Interviewer: Picture a patch of protein surface where greasy side chains sit among lysines, serines and flexible loops. A binder has to cover the grease without stranding its own polar groups, and it has to find a use for the charges. That is the problem on this CYTH domain-containing protein from Bilateria. The challenger is a 69-residue minibinder, changed by a few residues at a time. Here are the two starting sequences.
Target: MSKTVEIKARIPNIQLFMEKAKLIADKPVVVLHQTDTYFQVPNGRLKLRQIQDQKTELIFYDRPDTEGPKLSNSKDFQTSQEGEGLKKVLTSSLGIIGEVSKERHLLMCGQTRIHVDNVKGLGYFMELEVVLNEGETLEYGEKVANDLMEKLGTSKEDLISGCDIDLLTKSK
Starting binder: ESMTRAEMREALREFFEEVMEEHEENGGKVVEGEMEFRFENGSSLSISFEATNLESLRNLYEILDAAFA

Backbone model:
Amino acid sequence: MSKTVEIKARIPNIQLFMEKAKLIADKPVVVLHQTDTYFQVPNGRLKLRQIQDQKTELIFYDRPDTEGPKLSNSKDFQTSQEGEGLKKVLTSSLGIIGEVSKERHLLMCGQTRIHVDNVKGLGYFMELEVVLNEGETLEYGEKVANDLMEKLGTSKEDLISGCDIDLLTKSK
Amino acid sequence: ESMTRAEMREALREFFEEVMEEHEENGGKVVEGEMEFRFENGSSLSISFEATNLESLRNLYEILDAAFA
């Protein structure tokens, strides 16, 4: 099970945010075109992530629906086959909550993944994912995330607690 | 639809146990293979794995078991 400390926020000024993110990034920006299909499960979240020109991933994670830095436990599986077959099986067996399509700009800053997402139907969001190494605490990850929020200019008012599918279902 | 969550979990558990036992009997080496789950609605799940993917296969089992809990 992979452990991350995560935050999600709205981006009021995308140009300014990208300028700040590029200044602190330690690797070139990677652009991903992805579709996440969310399935109904009794606990946590289950999604199938299809990224253009990449293998499909099945991702399970469990995290609180709170604002600000929070611990996320995740487990994933890359399929060796096309994702449409797995998608059909899980759709039939579990049912779909919905799909989220987005253009993701991935920047790296040490152990933190910075996501700048243009989410179809919702607009721009950022996510920080602080990947915790063995022995690192939630408190440590929260400090890393908070320090980065300050550098990126993210205010508390921009923080959100839900994932993209939650926001998309509410906006309908 | 007609299969309960508990029945699905048991079927998954039994299948993965057989796969893991075969790996142990082969001296603990992971072998190449394919497994297929068939559901009553006619759909199927097929997974191919290689010698280096045993942990990945275990992850898949744990994900599916949790999904059908």

Designer: The site combines a helix carrying Lys88, Val89, Leu90, Ser92, Ser93 and Leu94, strands offering Leu46, Leu58, Phe60, Lys75 and Phe77, and loops around Pro42 and Ser80. One caution covers everything below: structures and binding changes alike come from computation, and nobody has observed them in an experiment.

Interviewer: The first variant is A66L, on the binder's second helix. What does the small side chain do beforehand?

Designer: That can't be said, because the starting binder has no reliably modelled pose. The variant comes out ahead in the prediction and becomes the current lead. Leu66 now rests against the target's Phe60. Probably the larger greasy side chain covers aromatic surface that alanine is too short to cover.

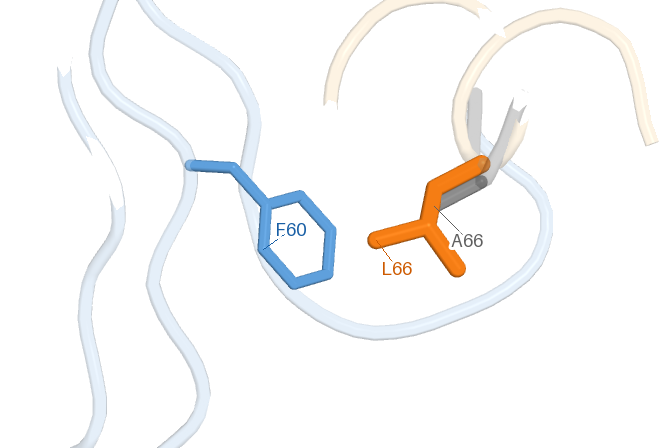
A66L on the binder, with the target's Phe60 in blue, the old side chain in gray and the new one in orange. The close-ups each come from a single predicted structure, whose polar contacts are dashed; the text follows the consensus of the predictions, so the two can differ.

Interviewer: Next is L45E, on the binder's second strand. It swaps grease for a negative charge.

Designer: In the current lead, Leu45 packs against the target's Leu86. The replacement is predicted to be harmless, with affinity about level, so the lead keeps Leu45. The modelled pose shifts, and Glu45 lies along the target's Lys88 in a salt bridge. Perhaps the gain in charge pairing roughly offsets the lost greasy contact.

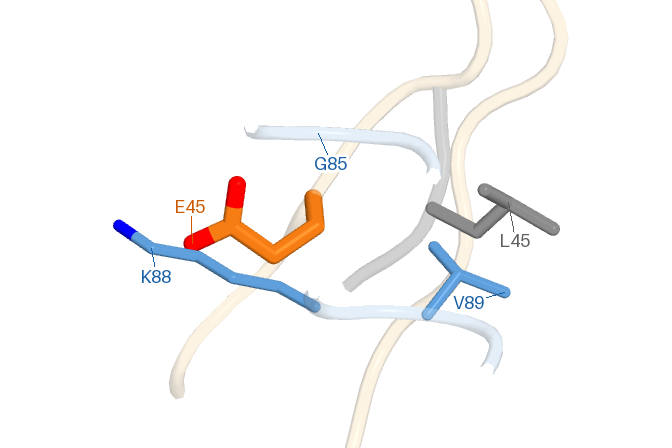
L45E, with the old binder laid onto the new pose and the target's Gly85, Lys88 and Val89 drawn.

Interviewer: Then L60I + L64P, both on the second helix. One is a subtle change of shape; the other brings in proline.

Designer: Leu60 packs on the target's Phe77, while Leu64 only grazes Leu58 and Leu90. The pair is predicted to be very harmful, and the lead stands. No trustworthy pose remains from which to read new contacts. Proline commonly disrupts helices, so it is a natural suspect, but this variant can't separate the two replacements.

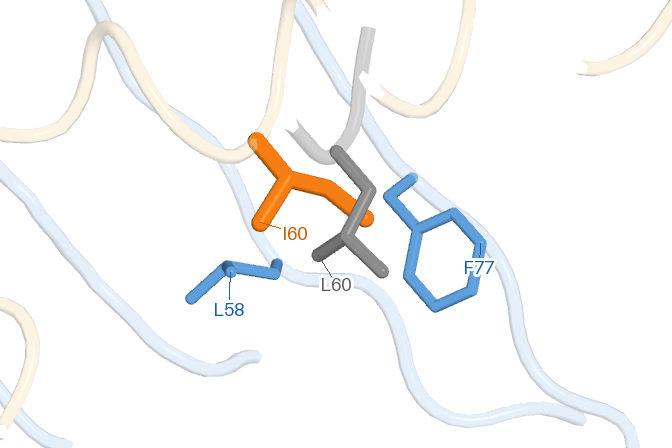
L60I, with the variant laid onto the earlier design's pose and the target's Leu58 and Phe77 drawn.

Interviewer: How about N41T + N59D? One is in a loop, the other on helix two.

Designer: Asn41 has no steady contact with the target. Asn59 uses its side chain to hydrogen-bond the backbone of the target's Asp76. Predicted affinity decreases, so neither replacement is kept, and the model again gives no dependable pose. A negative Asp59 near the target's negative Asp76 may be unwelcome, though the loop change came along with it.

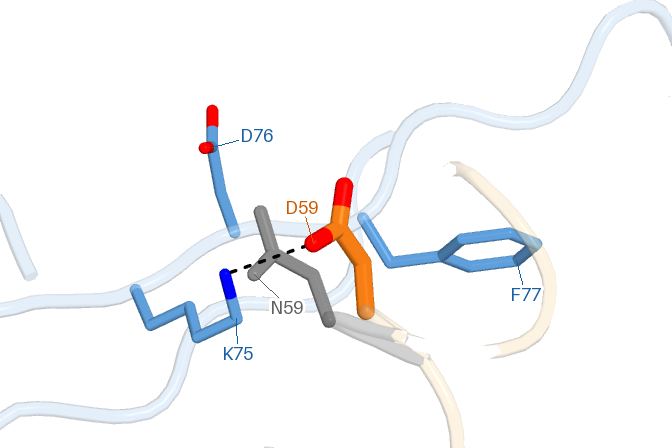
N59D on the second helix, with the target's Lys75, Asp76 and Phe77 drawn.

Interviewer: L45E returns, now in company: L45E + S46A + F68Y.

Designer: Leu45 still packs on the target's Leu86, Ser46 has no steady partner, and Phe68, near the end of helix two, covers Ser93 and Leu94. This variant outperforms the current lead in silico and replaces it, with all three changes carried forward. The pose shifts again. Glu45 lies against Lys88, Ala46 makes only light contact, and Tyr68 keeps its packing, reaches Leu90 and hydrogen-bonds Ser93. Tyrosine suits a surface that is part greasy, part polar, which may help. L45E alone made no difference earlier, but the trio's gain can't be assigned to one member.

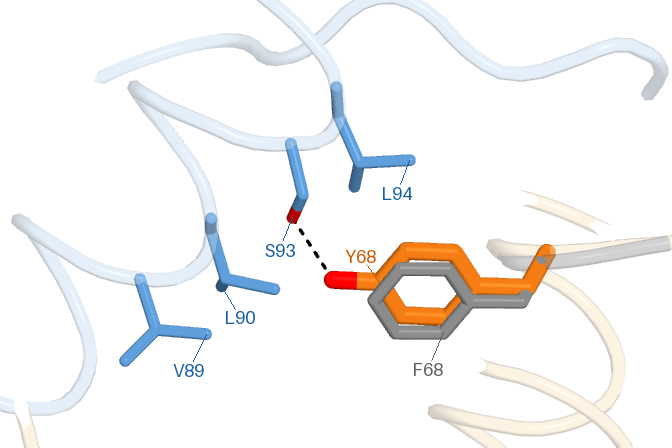
F68Y on the second helix, with the target's Val89, Leu90, Ser93 and Leu94 drawn.

Interviewer: Does the same swap work on the first strand, as F39Y?

Designer: Phe39 packs on the target's Ser92. With tyrosine there, the prediction barely moves, and the lead keeps phenylalanine. Tyr39 holds the packing and adds a hydrogen bond to Ser92. An extra polar contact in a model evidently need not bring a predicted gain.

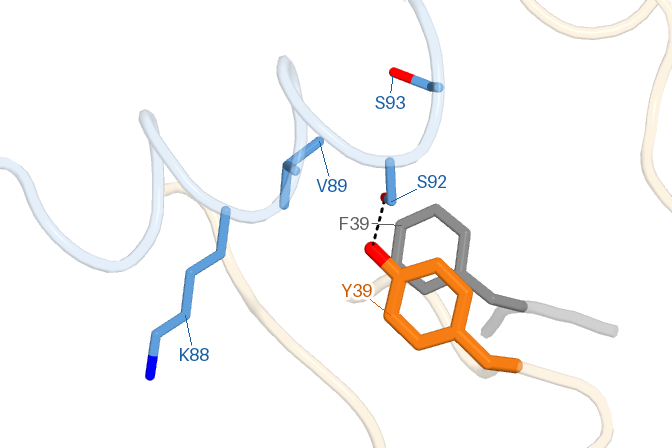
F39Y on the first strand, with the target's Lys88, Val89, Ser92 and Ser93 drawn.

Interviewer: I47G + N59I removes a side chain from the strand and puts a greasy one on the helix.

Designer: Ile47 packs on the target's Leu86 and Val89, and Asn59 still bonds to the backbone of Asp76. Together the replacements are predicted to be neutral, and the lead is unchanged. Gly47 leaves only faint contact, and Ile59 brushes Lys75, Asp76 and Phe77. Elsewhere, the binder's Phe37 and Phe39 both pick up Ser93, while Glu45 lets go of Lys88. Gains and losses may cancel, but the pair doesn't show what either change does alone.

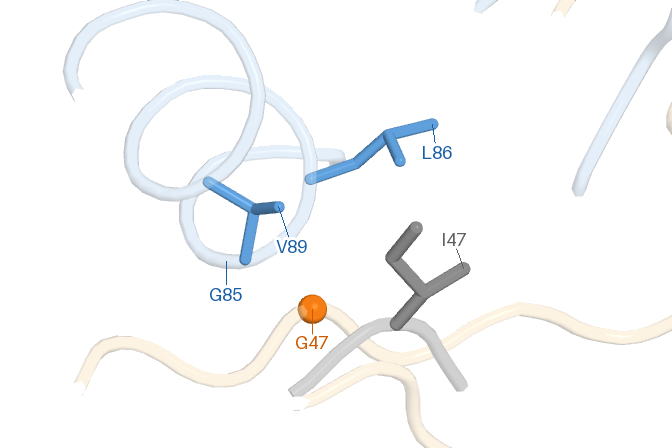
I47G on the second strand, with the target's Gly85, Leu86 and Val89 drawn.

Interviewer: Now three at the second helix and its tail: S56K + Y68W + A69M. All of them are bigger.

Designer: Ser56 lightly touches the target's Phe77, and Ala69 lightly touches Pro42. Tyr68 does more, packing on Leu90, Ser93 and Leu94 with its hydrogen bond to Ser93. The variant underperforms badly in silico and is dropped. Its pose is too uncertain to give contacts. Tryptophan is bulkier than tyrosine and lacks its hydroxyl, which may matter here, but three simultaneous changes leave the blame unassigned.

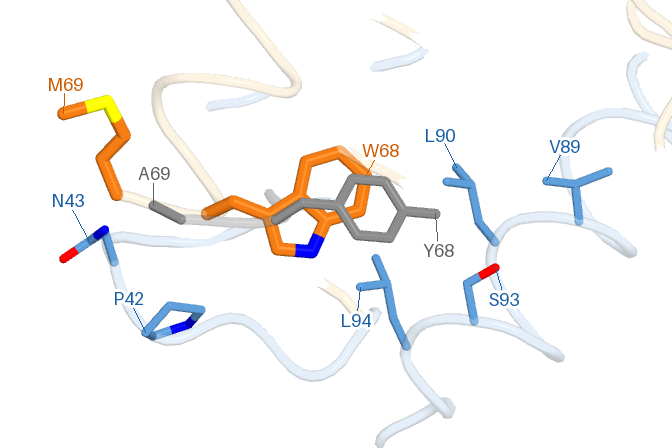
Y68W and A69M, with the target's Pro42, Asn43, Val89, Leu90, Ser93 and Leu94 drawn.

Interviewer: L12I + G28D sits on helix one and in a loop. Do these residues meet the target at all?

Designer: Neither Leu12 nor Gly28 has a steady contact with it. Even so, the variant is predicted to bind more tightly, and it becomes the current lead. Ile12 and Asp28 don't touch the target either. Elsewhere, the binder's Glu50 gains a hydrogen bond to Ser80, and Arg5 loses one to the backbone of Leu94. The contacts don't really explain the improvement.

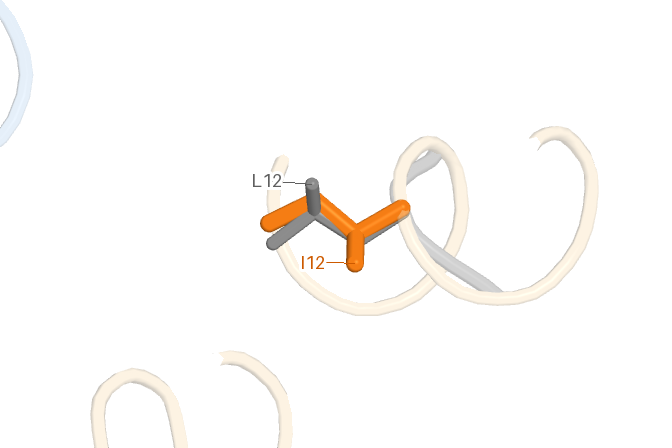
L12I on the first helix, where no target residue is close enough to be drawn.

Interviewer: E45D + I63A shortens an acid and trims a greasy residue.

Designer: Glu45 packs on the target's Lys88. Ile63, on helix two, covers Leu58, Phe60, Lys75 and Asp76. The pair comes out behind in the prediction, so both originals stay. Asp45 still reaches Lys88 and forms a salt bridge, but Ala63 has only weak contact with Leu58, Phe60 and Lys75. The likelier cost is that lost greasy cover, though the two weren't tested apart.

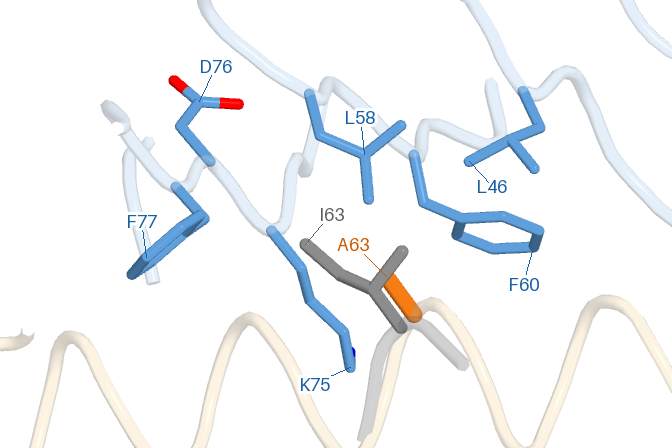
I63A on the second helix, with the target's Leu46, Leu58, Phe60, Lys75, Asp76 and Phe77 drawn.

Interviewer: V31I + I47L trades one greasy residue for another, twice, on the two strands.

Designer: Val31 has no steady contact, and Ile47 packs on the target's Leu86 and Val89. Predicted affinity increases, and both replacements join the current lead. Ile31 stays clear of the target. Leu47 keeps Val89 but gives up Leu86, while the binder's Glu45 now packs on Val89 and forms a salt bridge with Lys88. Those neighboring contacts may contribute, but which replacement matters is unresolved.

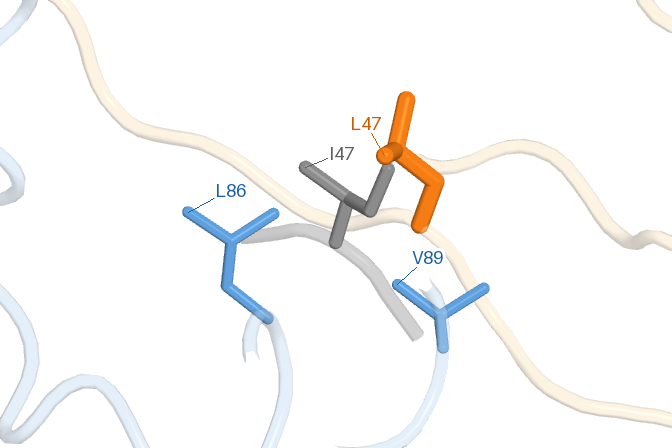
I47L on the second strand, with the target's Leu86 and Val89 drawn.

Interviewer: What if the charge at 45 is reversed, as E45K + F49Q?

Designer: Glu45 has that salt bridge with the target's Lys88, plus packing on Lys88 and Val89. Phe49 only skims Phe77. The variant is predicted to bind far more weakly, and the lead holds. Lys45 has just slight contact with Lys88 and Val89, and Gln49 is similarly marginal near Phe77 and Leu86. Two positive charges facing each other is a plausible cause, though F49Q may share in it.

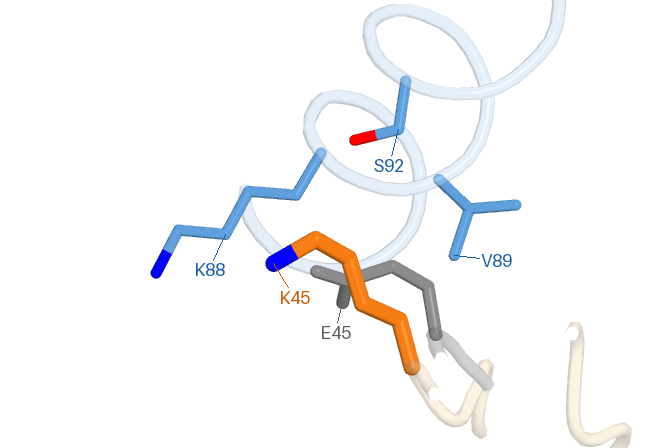
E45K on the second strand, with the target's Lys88, Val89 and Ser92 drawn.

Interviewer: L60I comes back, this time without the proline.

Designer: Leu60 packs on the target's Phe77, as before. Alone, the replacement is still predicted to be severely harmful, so leucine stays. Yet Ile60 also packs on Phe77; the visible loss is the salt bridge between the binder's Glu45 and Lys88. The side chains match in size and greasiness, so shape may be what counts, but the contacts explain the size of the drop poorly.

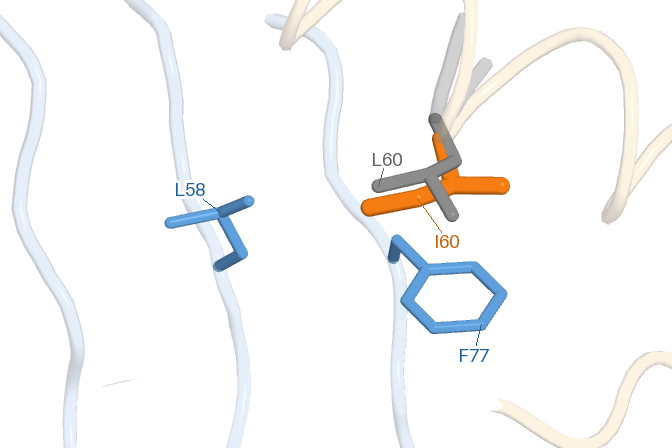
L60I on its own, with the target's Leu58 and Phe77 drawn.

Interviewer: R5L + S56T: a charge removed from helix one, and a small addition on helix two.

Designer: Arg5 lightly touches the target's Gln40, Ser93 and Leu94, and Ser56 grazes Phe77. The prediction comes out level, and the lead is retained. Leu5 still brushes Ser93 and Leu94, and Thr56 now packs on Phe77, while the Glu45 salt bridge disappears. Arg5's loose contacts may simply have had little to lose.

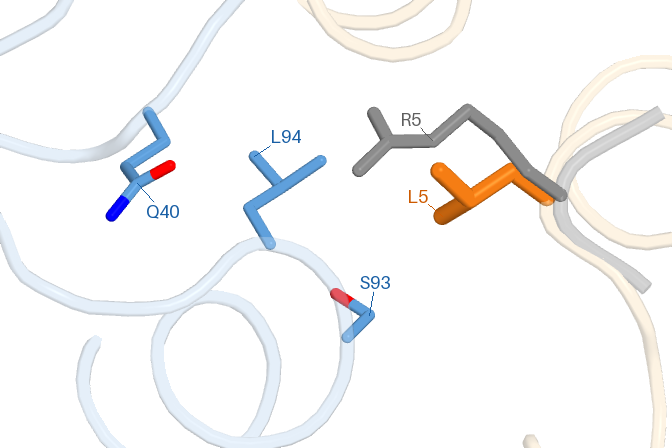
R5L on the first helix, with the target's Gln40, Ser93 and Leu94 drawn.

Interviewer: N59T revisits a familiar position, alone.

Designer: Asn59 has its side-chain hydrogen bond to the backbone of the target's Asp76. The variant comes out ahead in the prediction and takes over as the current lead. Thr59 gives up that bond and packs on Lys75 instead. Threonine is less polar than asparagine and carries no charge, which may suit a place beside the long Lys75 side chain.

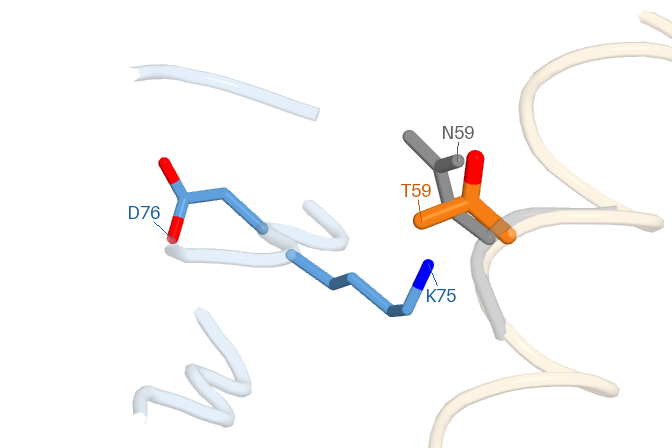
N59T on the second helix, with the target's Lys75 and Asp76 drawn.

Interviewer: So where does the binder end up?

Designer: N59T completes the best design overall, which is predicted to bind far more tightly than the starting one. It also carries A66L, L45E, S46A, F68Y, L12I, G28D, V31I and I47L.
Final binder: ESMTRAEMREAIREFFEEVMEEHEENGDKVIEGEMEFRFENGSSEALSFEATNLESLRTLYEILDLAYA

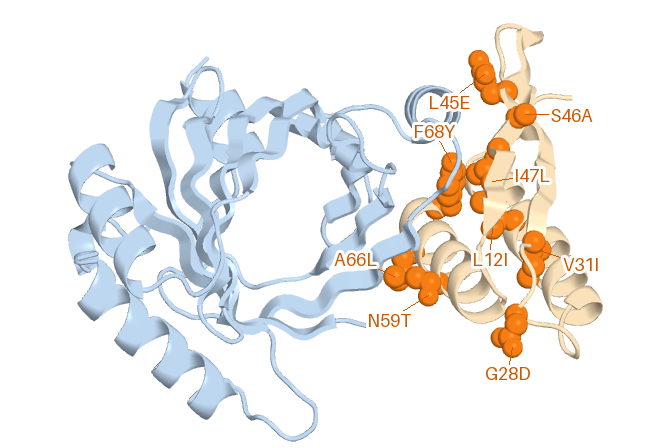
The whole final complex, with the target in pale blue, the binder in pale orange and the side chains that differ from the start as orange spheres.

Interviewer: What, then, does this target want from a binder?

Designer: The predictions favor a greasy ridge on helix two. Leu60 belongs on Phe77, and even isoleucine there is heavily penalized. Leu66 covers Phe60, and Ile63 spans Leu58, Phe60 and Lys75; trimming it to alanine looks unwise, though that test included another change. Position 59 favors threonine beside Lys75, while aspartate looks poor, again in a paired test. At 68, tyrosine joins packing to a hydrogen bond with Ser93; tryptophan appeared only in a failing trio.

On the strands, position 45 favors glutamate facing Lys88. Lysine there is best avoided, with the caveat that it was tested with a partner. Leucine at 47 packs on Val89, but that position seems forgiving, since even glycine was tolerated in a pair. An aromatic at 39 suits Ser92, with or without a hydroxyl. Phe37 on Val89 and Glu62 paired with Lys75 also belong to the final interface, though neither was varied.

Avoid proline within helix two as a sensible precaution, and don't count contacts as proof: some added bonds bring no predicted gain, and some gains come from residues that never meet the target.